Tuning a minibinder for an AbrB/MazE/SpoVT family protein

The target, an AbrB/MazE/SpoVT family DNA-binding domain-containing protein from Chloroflexota: MERAHQTISGDGLQIPLPLMQRYGLQPGAQVVLELGVEGIRVLPALAHRAKIESRALRHLLRHLGDAVTIEARQREDAWRVTVFASDSLRPIGELIYDLAGDFLEKPSTPLETMRRRAVEVMGDQ

The starting binder, 94 residues long: SALEELRAFNRLLRRADPEALQRLIEVIKRFAERNPNFGEEELEQIEQFDRQDDDEKRLIIRILFHLILDIIEYDPESAADARRALDELFAVLR

Predicted starting complex, target first:
Amino acid sequence: MERAHQTISGDGLQIPLPLMQRYGLQPGAQVVLELGVEGIRVLPALAHRAKIESRALRHLLRHLGDAVTIEARQREDAWRVTVFASDSLRPIGELIYDLAGDFLEKPSTPLETMRRRAVEVMGDQ
Amino acid sequence: SALEELRAFNRLLRRADPEALQRLIEVIKRFAERNPNFGEEELEQIEQFDRQDDDEKRLIIRILFHLILDIIEYDPESAADARRALDELFAVLR
Repeated sequence: MERAHQTISGDGLQIPLPLMQRYGLQPGAQVVLELGVEGIRVLPALAHRAKIESRALRHLLRHLGDAVTIEARQREDAWRVTVFASDSLRPIGELIYDLAGDFLEKPSTPLETMRRRAVEVMGDQ
Repeated sequence: SALEELRAFNRLLRRADPEALQRLIEVIKRFAERNPNFGEEELEQIEQFDRQDDDEKRLIIRILFHLILDIIEYDPESAADARRALDELFAVLR
């Protein structure tokens, strides 16, 4: 276990770059802060991407079955999870999550719409 | 491409029997033991795998397969080892 003493300033908590680099966090790298009653955890963006993908797949499986695939991409203000049916390269919709990973219903494609499009894609192929 | 690999894997996974599912999670578990991108949530899914029904087992495997593809694309230091794990996963199913 490694400990470092830091003081919170008007700019918040600063973690010295050499400490961050020992744990594989370089300037420009994306991280997620998980805030809990026990403290704050700093996580690599890959773990957070996996969490987004997990939430999306669980959402889709319950309603569209296992014949969908997804592709998650982070944008400036959100995670966009593109949904594909079967082997089609044509997307049937999107699931939108904010940067913290919470589902945004309004910009997301409704499941009913994606179900209808999935049927149309399978019929065209 | 990653999307083509996802589609191929998902088709094969749909046909996997319980023995194949167990072999798949064993491959993933060995890779996870040596790769830092498997966080607490991913490791918990691996630990709870045997207690789940087959549909949940397939979902867990799909989720972890996505992570392996993400490692290949975004973590150059792990990419070769992740590629090898991915190839082994396909070998279980083919």

The site has a helical face, running from target L46 to L61, that mixes leucines and alanines with polar and charged residues such as R49, E53 and R58. The binder's helix 4 lies along it, with helix 3 nearby. Binder helix 1 meets a patch of strands and loops that includes target D66, F84 and D87.

All structures and outcomes here are model predictions, not experimental results. Each trial is compared with the parent sequence, meaning the best design so far.

Problem 1. If I introduce Q45F+R62M, does predicted binding go down?

Solution. Yes, it drops sharply, and the parent sequence stays. In the parent, binder Q45 hydrogen-bonds to target R58, and binder R62 to the backbone of target V68. Neither hydrophobic replacement can supply such a bond. The variant cannot be placed reliably on the target, however, and neither change can be blamed alone.

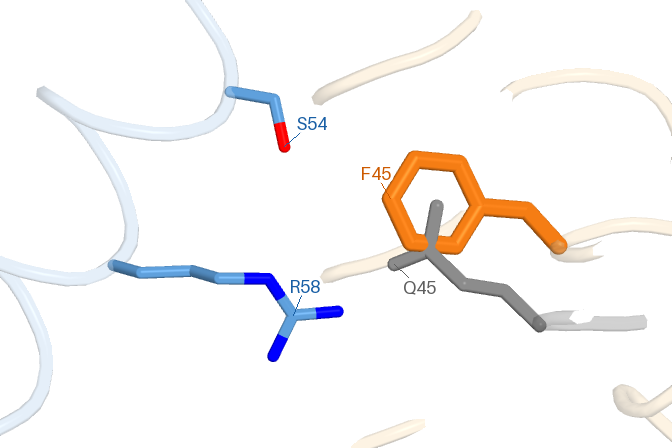
Binder Q45F beside target S54 and R58, with the old side chain gray, the new one orange and the target's residues blue. Only one of the repeated predictions is pictured each time, with dashes for its possible hydrogen bonds; some don't hold up in repeat predictions, and the text doesn't count them.

Problem 2. Is N10R+L67H worth synthesizing if my goal is tighter binding?

Solution. Yes, it is predicted to bind better, and both changes enter the parent sequence. On helix 1, N10 only grazes target V68 and T69, whereas R10 rests on target A67 and forms a salt bridge with D87. On helix 4, H67 keeps the leucine's contact with target A50 and adds L46. Binder R7, R62 and H66 also gain hydrogen bonds to the target backbone. Arginine plausibly suits the acidic loop, but the credit belongs to the pair.

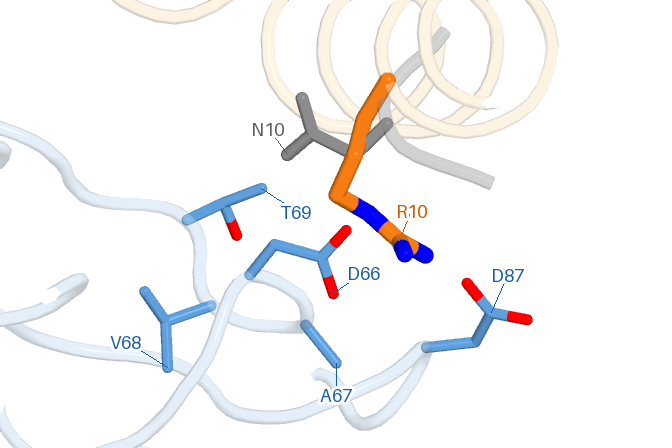
Binder N10R among target D66, A67, V68, T69 and D87.

Problem 3. Should I expect E42Q to boost binding?

Solution. Yes, a boost is predicted, and Q42 is carried forward. This helix 3 residue still touches target A50, and now also lies against A47 and hydrogen-bonds to its backbone. Unlike glutamate, glutamine can donate a hydrogen bond, which may explain the gain. The design improves even though binder Q45 and H66 lose their bonds to target R58 and I70, respectively.

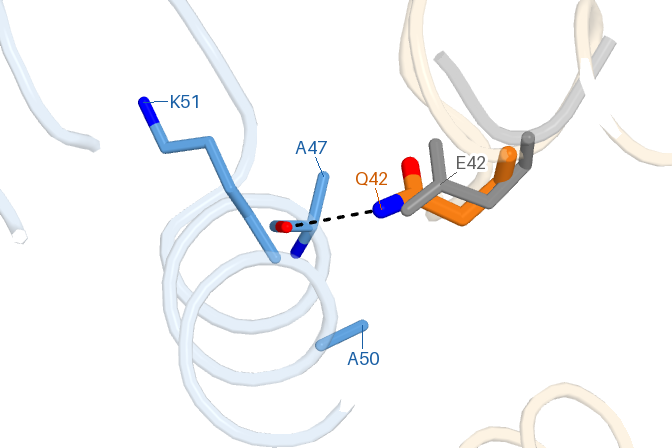
Binder E42Q with target A47, A50 and K51.

Problem 4. If Q42Y+H66Y were made, would the result be a stronger or weaker binder?

Solution. Much weaker by prediction, so both changes are dropped. Tyrosine replaces the amide that bonds to target A47, and also the helix 4 histidine that sits against target E53 and I70. The larger rings may not fit, but no dependable complex emerges to show which change is at fault.

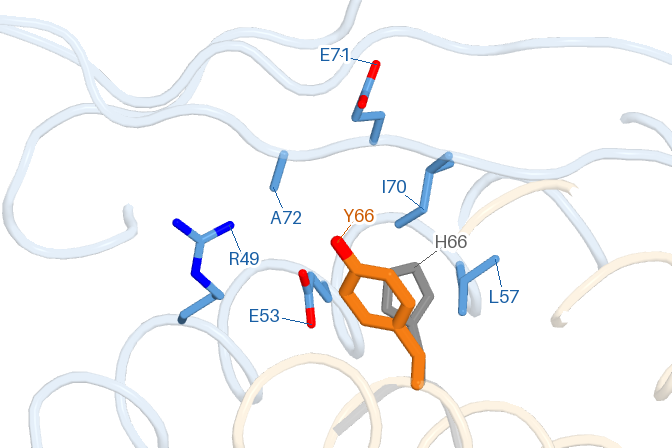
Binder H66Y, overlaid on the parent's pose, near target R49, E53, L57 and I70.

Problem 5. So if I introduce E4Q, does binding go down?

Solution. No, it is predicted to hold steady, and the parent keeps E4. Neither side chain at this helix 1 position makes lasting contact with the target. The salt bridge from binder R10 to target D87 disappears at no evident cost.

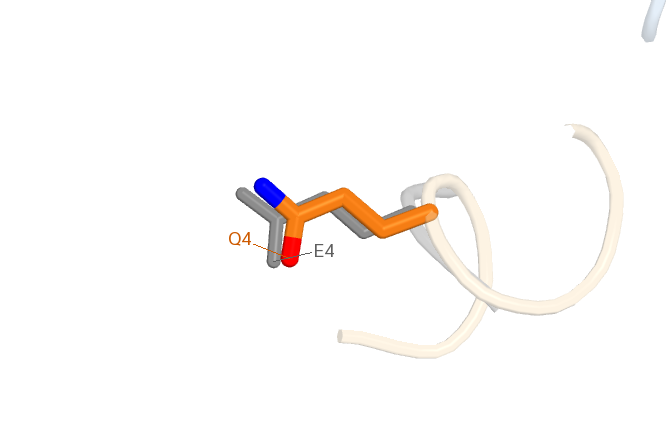
Binder E4Q, with no target residue near enough to draw.

Problem 6. Is Y74A worth making for tighter binding?

Solution. Probably not; predicted binding looks unchanged, and Y74 stays. This helix 4 tyrosine leans on target L46 and R49 and hydrogen-bonds to R73, while alanine reaches only L46. Binder D70 gains a salt bridge with target R49, so either that compensates or the ring contributes little.

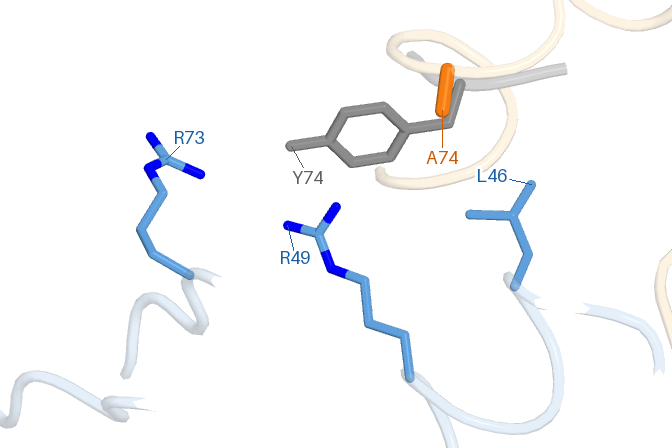
Binder Y74A beside target L46, R49 and R73.

Problem 7. Should I expect I63W to strengthen binding?

Solution. No, expect a steep decline, so I63 is retained. It sits midway along the contact face of helix 4, against target S54 and R58. The variant finds no convincing position on the target, which suggests that tryptophan is too bulky where the helices meet.

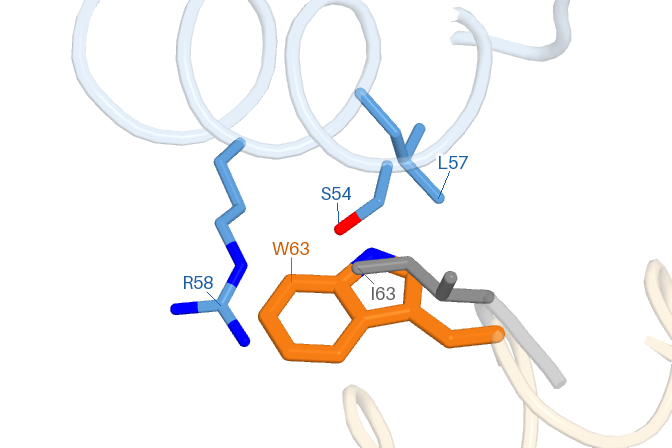
Binder I63W with target S54, L57 and R58.

Problem 8. Would R62Y give a stronger or weaker binder?

Solution. Weaker, the prediction says, and the change is discarded. From helix 4, R62 hydrogen-bonds to the backbone of target D66 and V68, and tyrosine trades this for contact with target L57. Binder R10 also comes to touch target D66 and loses its salt bridge with D87. Since trial 5 tolerates losing that bridge, the missing backbone bonds are the likelier cause.

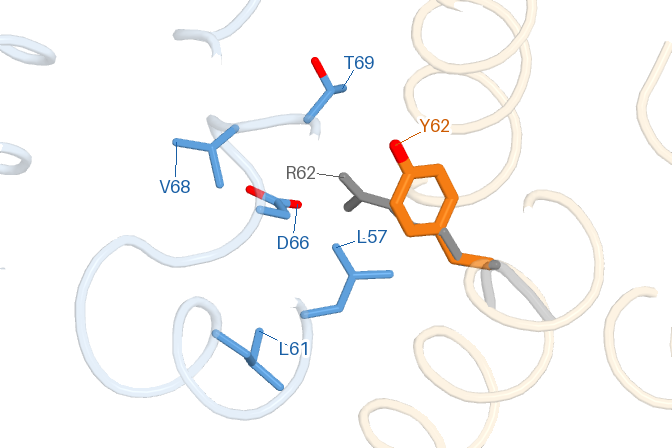
Binder R62Y among target L57, L61, D66, V68 and T69.

Problem 9. If I introduce E40D+E77R, does binding fall?

Solution. No, modelled binding stays level, and neither change is kept. On helix 3, the shorter D40 preserves the salt bridge with target R41. On helix 5, R77 settles against target Q26, which E77 only brushes, but the pair brings no net benefit.

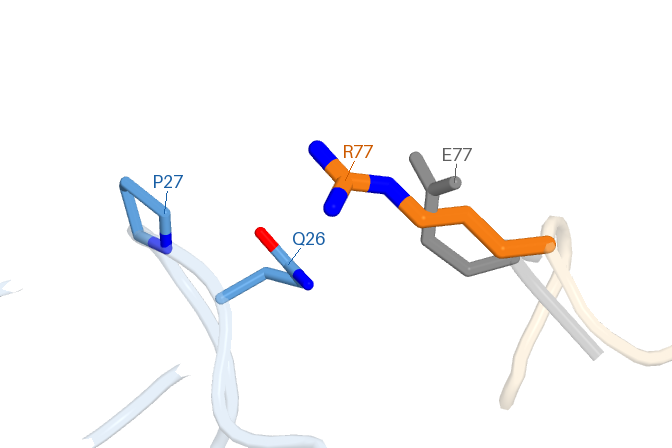
Binder E77R near target Q26 and P27.

Problem 10. Is N37A worth synthesizing if I want tighter binding?

Solution. No, it is predicted to bind worse, and N37 remains. Both residues touch target L46 from a binder loop, though binder R7 loses its hydrogen bond to the backbone of target S86. The local contacts do not explain the decline. Perhaps a polar side chain helps shape the loop.

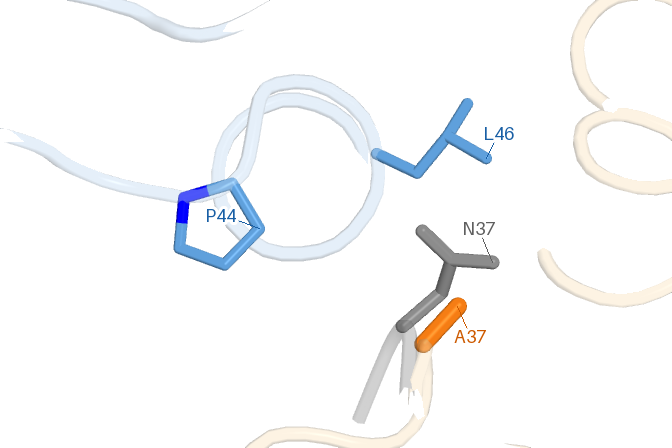
Binder N37A beside target P44 and L46.

Problem 11. Should I expect a boost from R10L+L59W?

Solution. No, expect a large loss of binding, leaving the parent as it is. Leucine cannot replace the charge pairing of binder R10 with target D87, and tryptophan may crowd target R58 and L61, where L59 of helix 4 normally rests. With no trustworthy structure for the variant, these are inferences, and the effects cannot be separated.

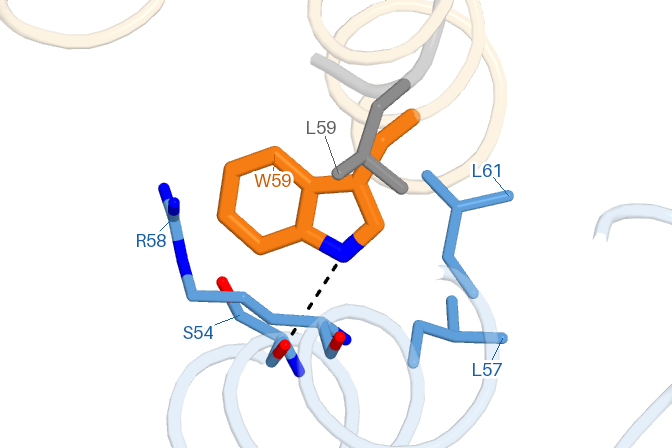
Binder L59W with target S54, L57, R58 and L61.

Problem 12. If R7H were made, would you call the binder stronger or weaker?

Solution. Neither; its predicted binding is comparable, and the parent keeps R7. Like arginine, histidine on helix 1 touches target D87 and hydrogen-bonds to the backbone of S86 and S88. It adds packing and a hydrogen bond with target T69, while binder L3 reaches target L89 and binder R11 reaches target D87. Extra contacts do not guarantee a better design.

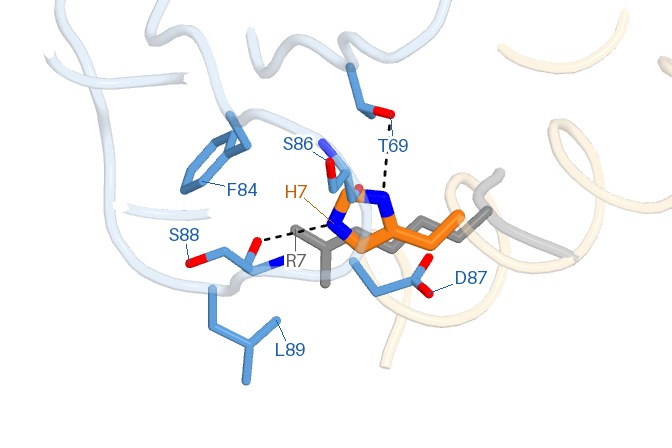
Binder R7H among target T69, F84 and S86 through L89.

Problem 13. So if I introduce R7M, does binding go down?

Solution. No, predicted binding goes up, and M7 joins the parent sequence. Methionine gives up the backbone bonds to target S86 and S88 and nestles against T69, F84, D87 and L89. Binder L3 gains contact with target T69 and L89, and binder L6 with T69. A flexible nonpolar chain seems to complete a hydrophobic cluster here better than arginine or histidine does.

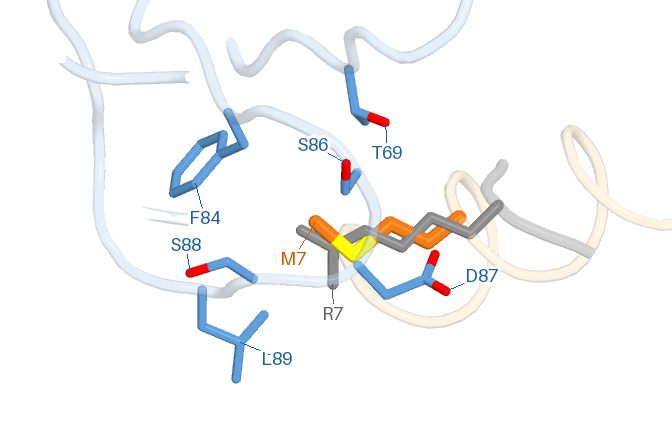
Binder R7M among target T69, F84 and S86 through L89.

Problem 14. With M7 in place, is I63W worth making for tighter binding?

Solution. No, it is predicted to bind far worse and is rejected again. I63 still lies against target S54 and R58, and the variant again lacks a reliable bound arrangement. The gain on helix 1 apparently cannot make up for a poor fit on helix 4.

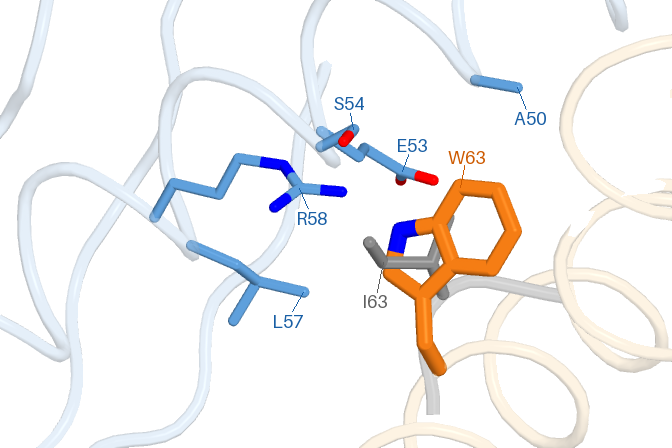
Binder I63W near target A50, E53, S54, L57 and R58.

Problem 15. Should I expect N37H to boost binding?

Solution. No, expect no change, and the parent is unaltered. Histidine touches target L46 just as asparagine does. So does alanine, which fares worse, so this loop position may prefer a larger or more polar side chain for reasons the contacts do not reveal.

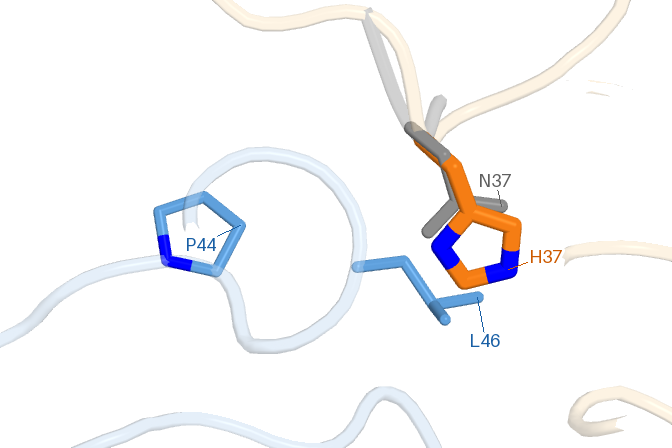
Binder N37H beside target P44 and L46.

Problem 16. Would R14K make the binder stronger or weaker?

Solution. Neither, by prediction, so R14 stays. In this parent the helix 1 arginine only skims target D66. Lysine keeps both the positive charge and the marginal contact.

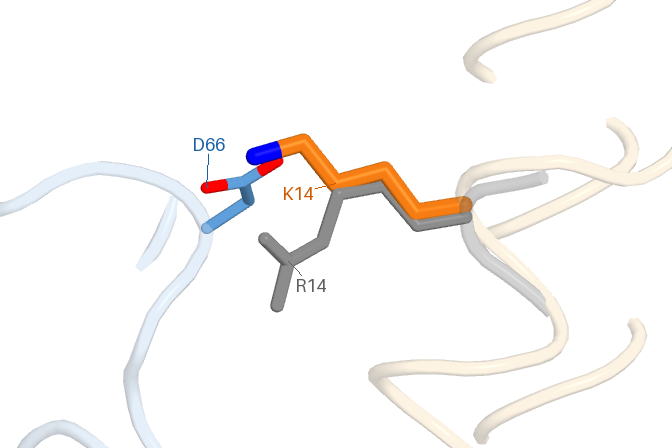
Binder R14K near target D66.

Problem 17. If I introduce L3M+L59M, does binding weaken?

Solution. Yes, predicted binding drops, and both leucines stay. M3 keeps the contacts with target T69, F84 and L89, while M59 holds target R58 and L61 but loses L57. Along helix 1, binder L6 parts from target T69, M7 from target F84, and R10 from the backbone of target S86. Binder Q45, R62 and I63 gain contacts with target S54, L61 and L57, respectively, apparently too little to compensate. Branched leucine may pack more snugly, but neither change is tested alone.

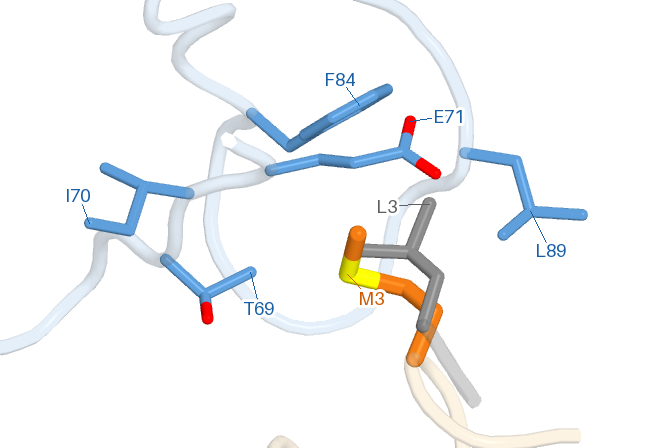
Binder L3M with target T69, I70, E71, F84 and L89.

Problem 18. Is P36E worth synthesizing for tighter binding?

Solution. Probably not; computed binding is about the same, and P36 is kept. Proline and glutamate both touch target G24 from the binder loop, and the added charge finds no salt-bridge partner on the target.

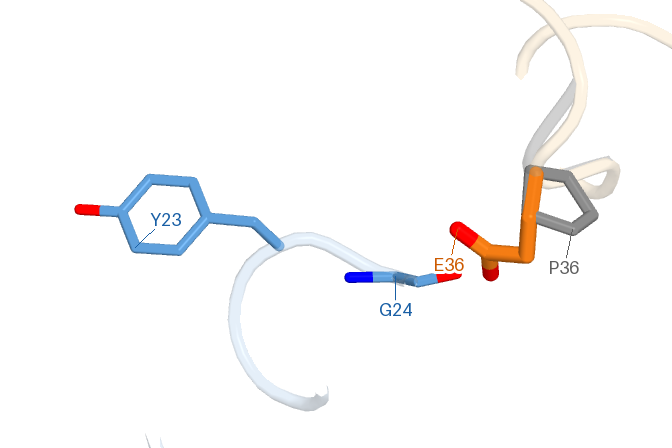
Binder P36E beside target Y23 and G24.

Problem 19. Should I expect Y74K to improve binding?

Solution. No, expect no change, so the parent retains Y74. Lysine still lies along target L46 and R49, but it loses the hydrogen bond to R73 and brings a positive charge near R49. Together with Y74A, this suggests a forgiving position.

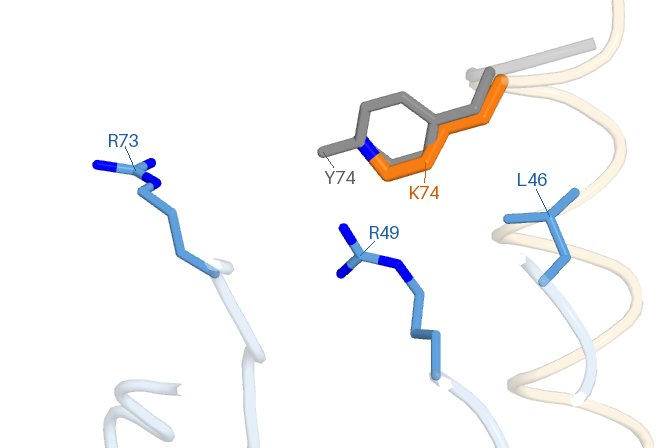
Binder Y74K beside target L46, R49 and R73.

The best design comes from trial 13. It carries R7M+N10R+E42Q+L67H and is predicted to bind far better than the start, with a confidently modelled interface.

Its sequence: SALEELMAFRRLLRRADPEALQRLIEVIKRFAERNPNFGEEQLEQIEQFDRQDDDEKRLIIRILFHHILDIIEYDPESAADARRALDELFAVLR

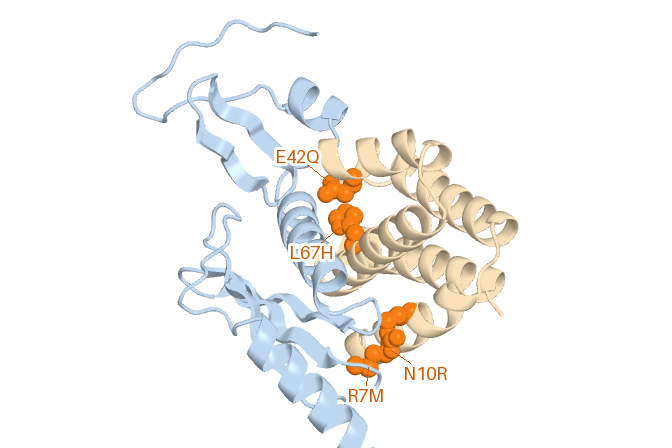
The whole final complex, with the target pale blue, the binder pale orange and the side chains that differ from the start as orange spheres.

What does this target want from a binder? On its helical face, the predictions favor medium-sized aliphatic side chains, with binder L59 and I63 together covering target S54, L57, R58 and L61. Around them they favor hydrogen-bond donors that reach the target backbone: binder R62 for target D66 and V68, and binder Q42 for target A47. The best design also sets H66 against target E53 and I70, H67 against target L46 and A50, and acidic residues at 40 and 56 opposite target R41 and R58.

On helix 1, the predictions favor a nonpolar cluster of L3, L6 and M7 over target T69, F84 and L89. Nearby, binder R10 pairs with target D87, though its benefit is seen only together with H67.

The predictions argue against tryptophan at binder position 63, tyrosine at 62 and alanine at 37. They also disfavor L3M+L59M and, more strongly, Q45F+R62M, Q42Y+H66Y and R10L+L59W, which all bring large aromatic rings into the interface. The changes tried at binder positions 4, 14, 36, 40, 74 and 77 make little predicted difference.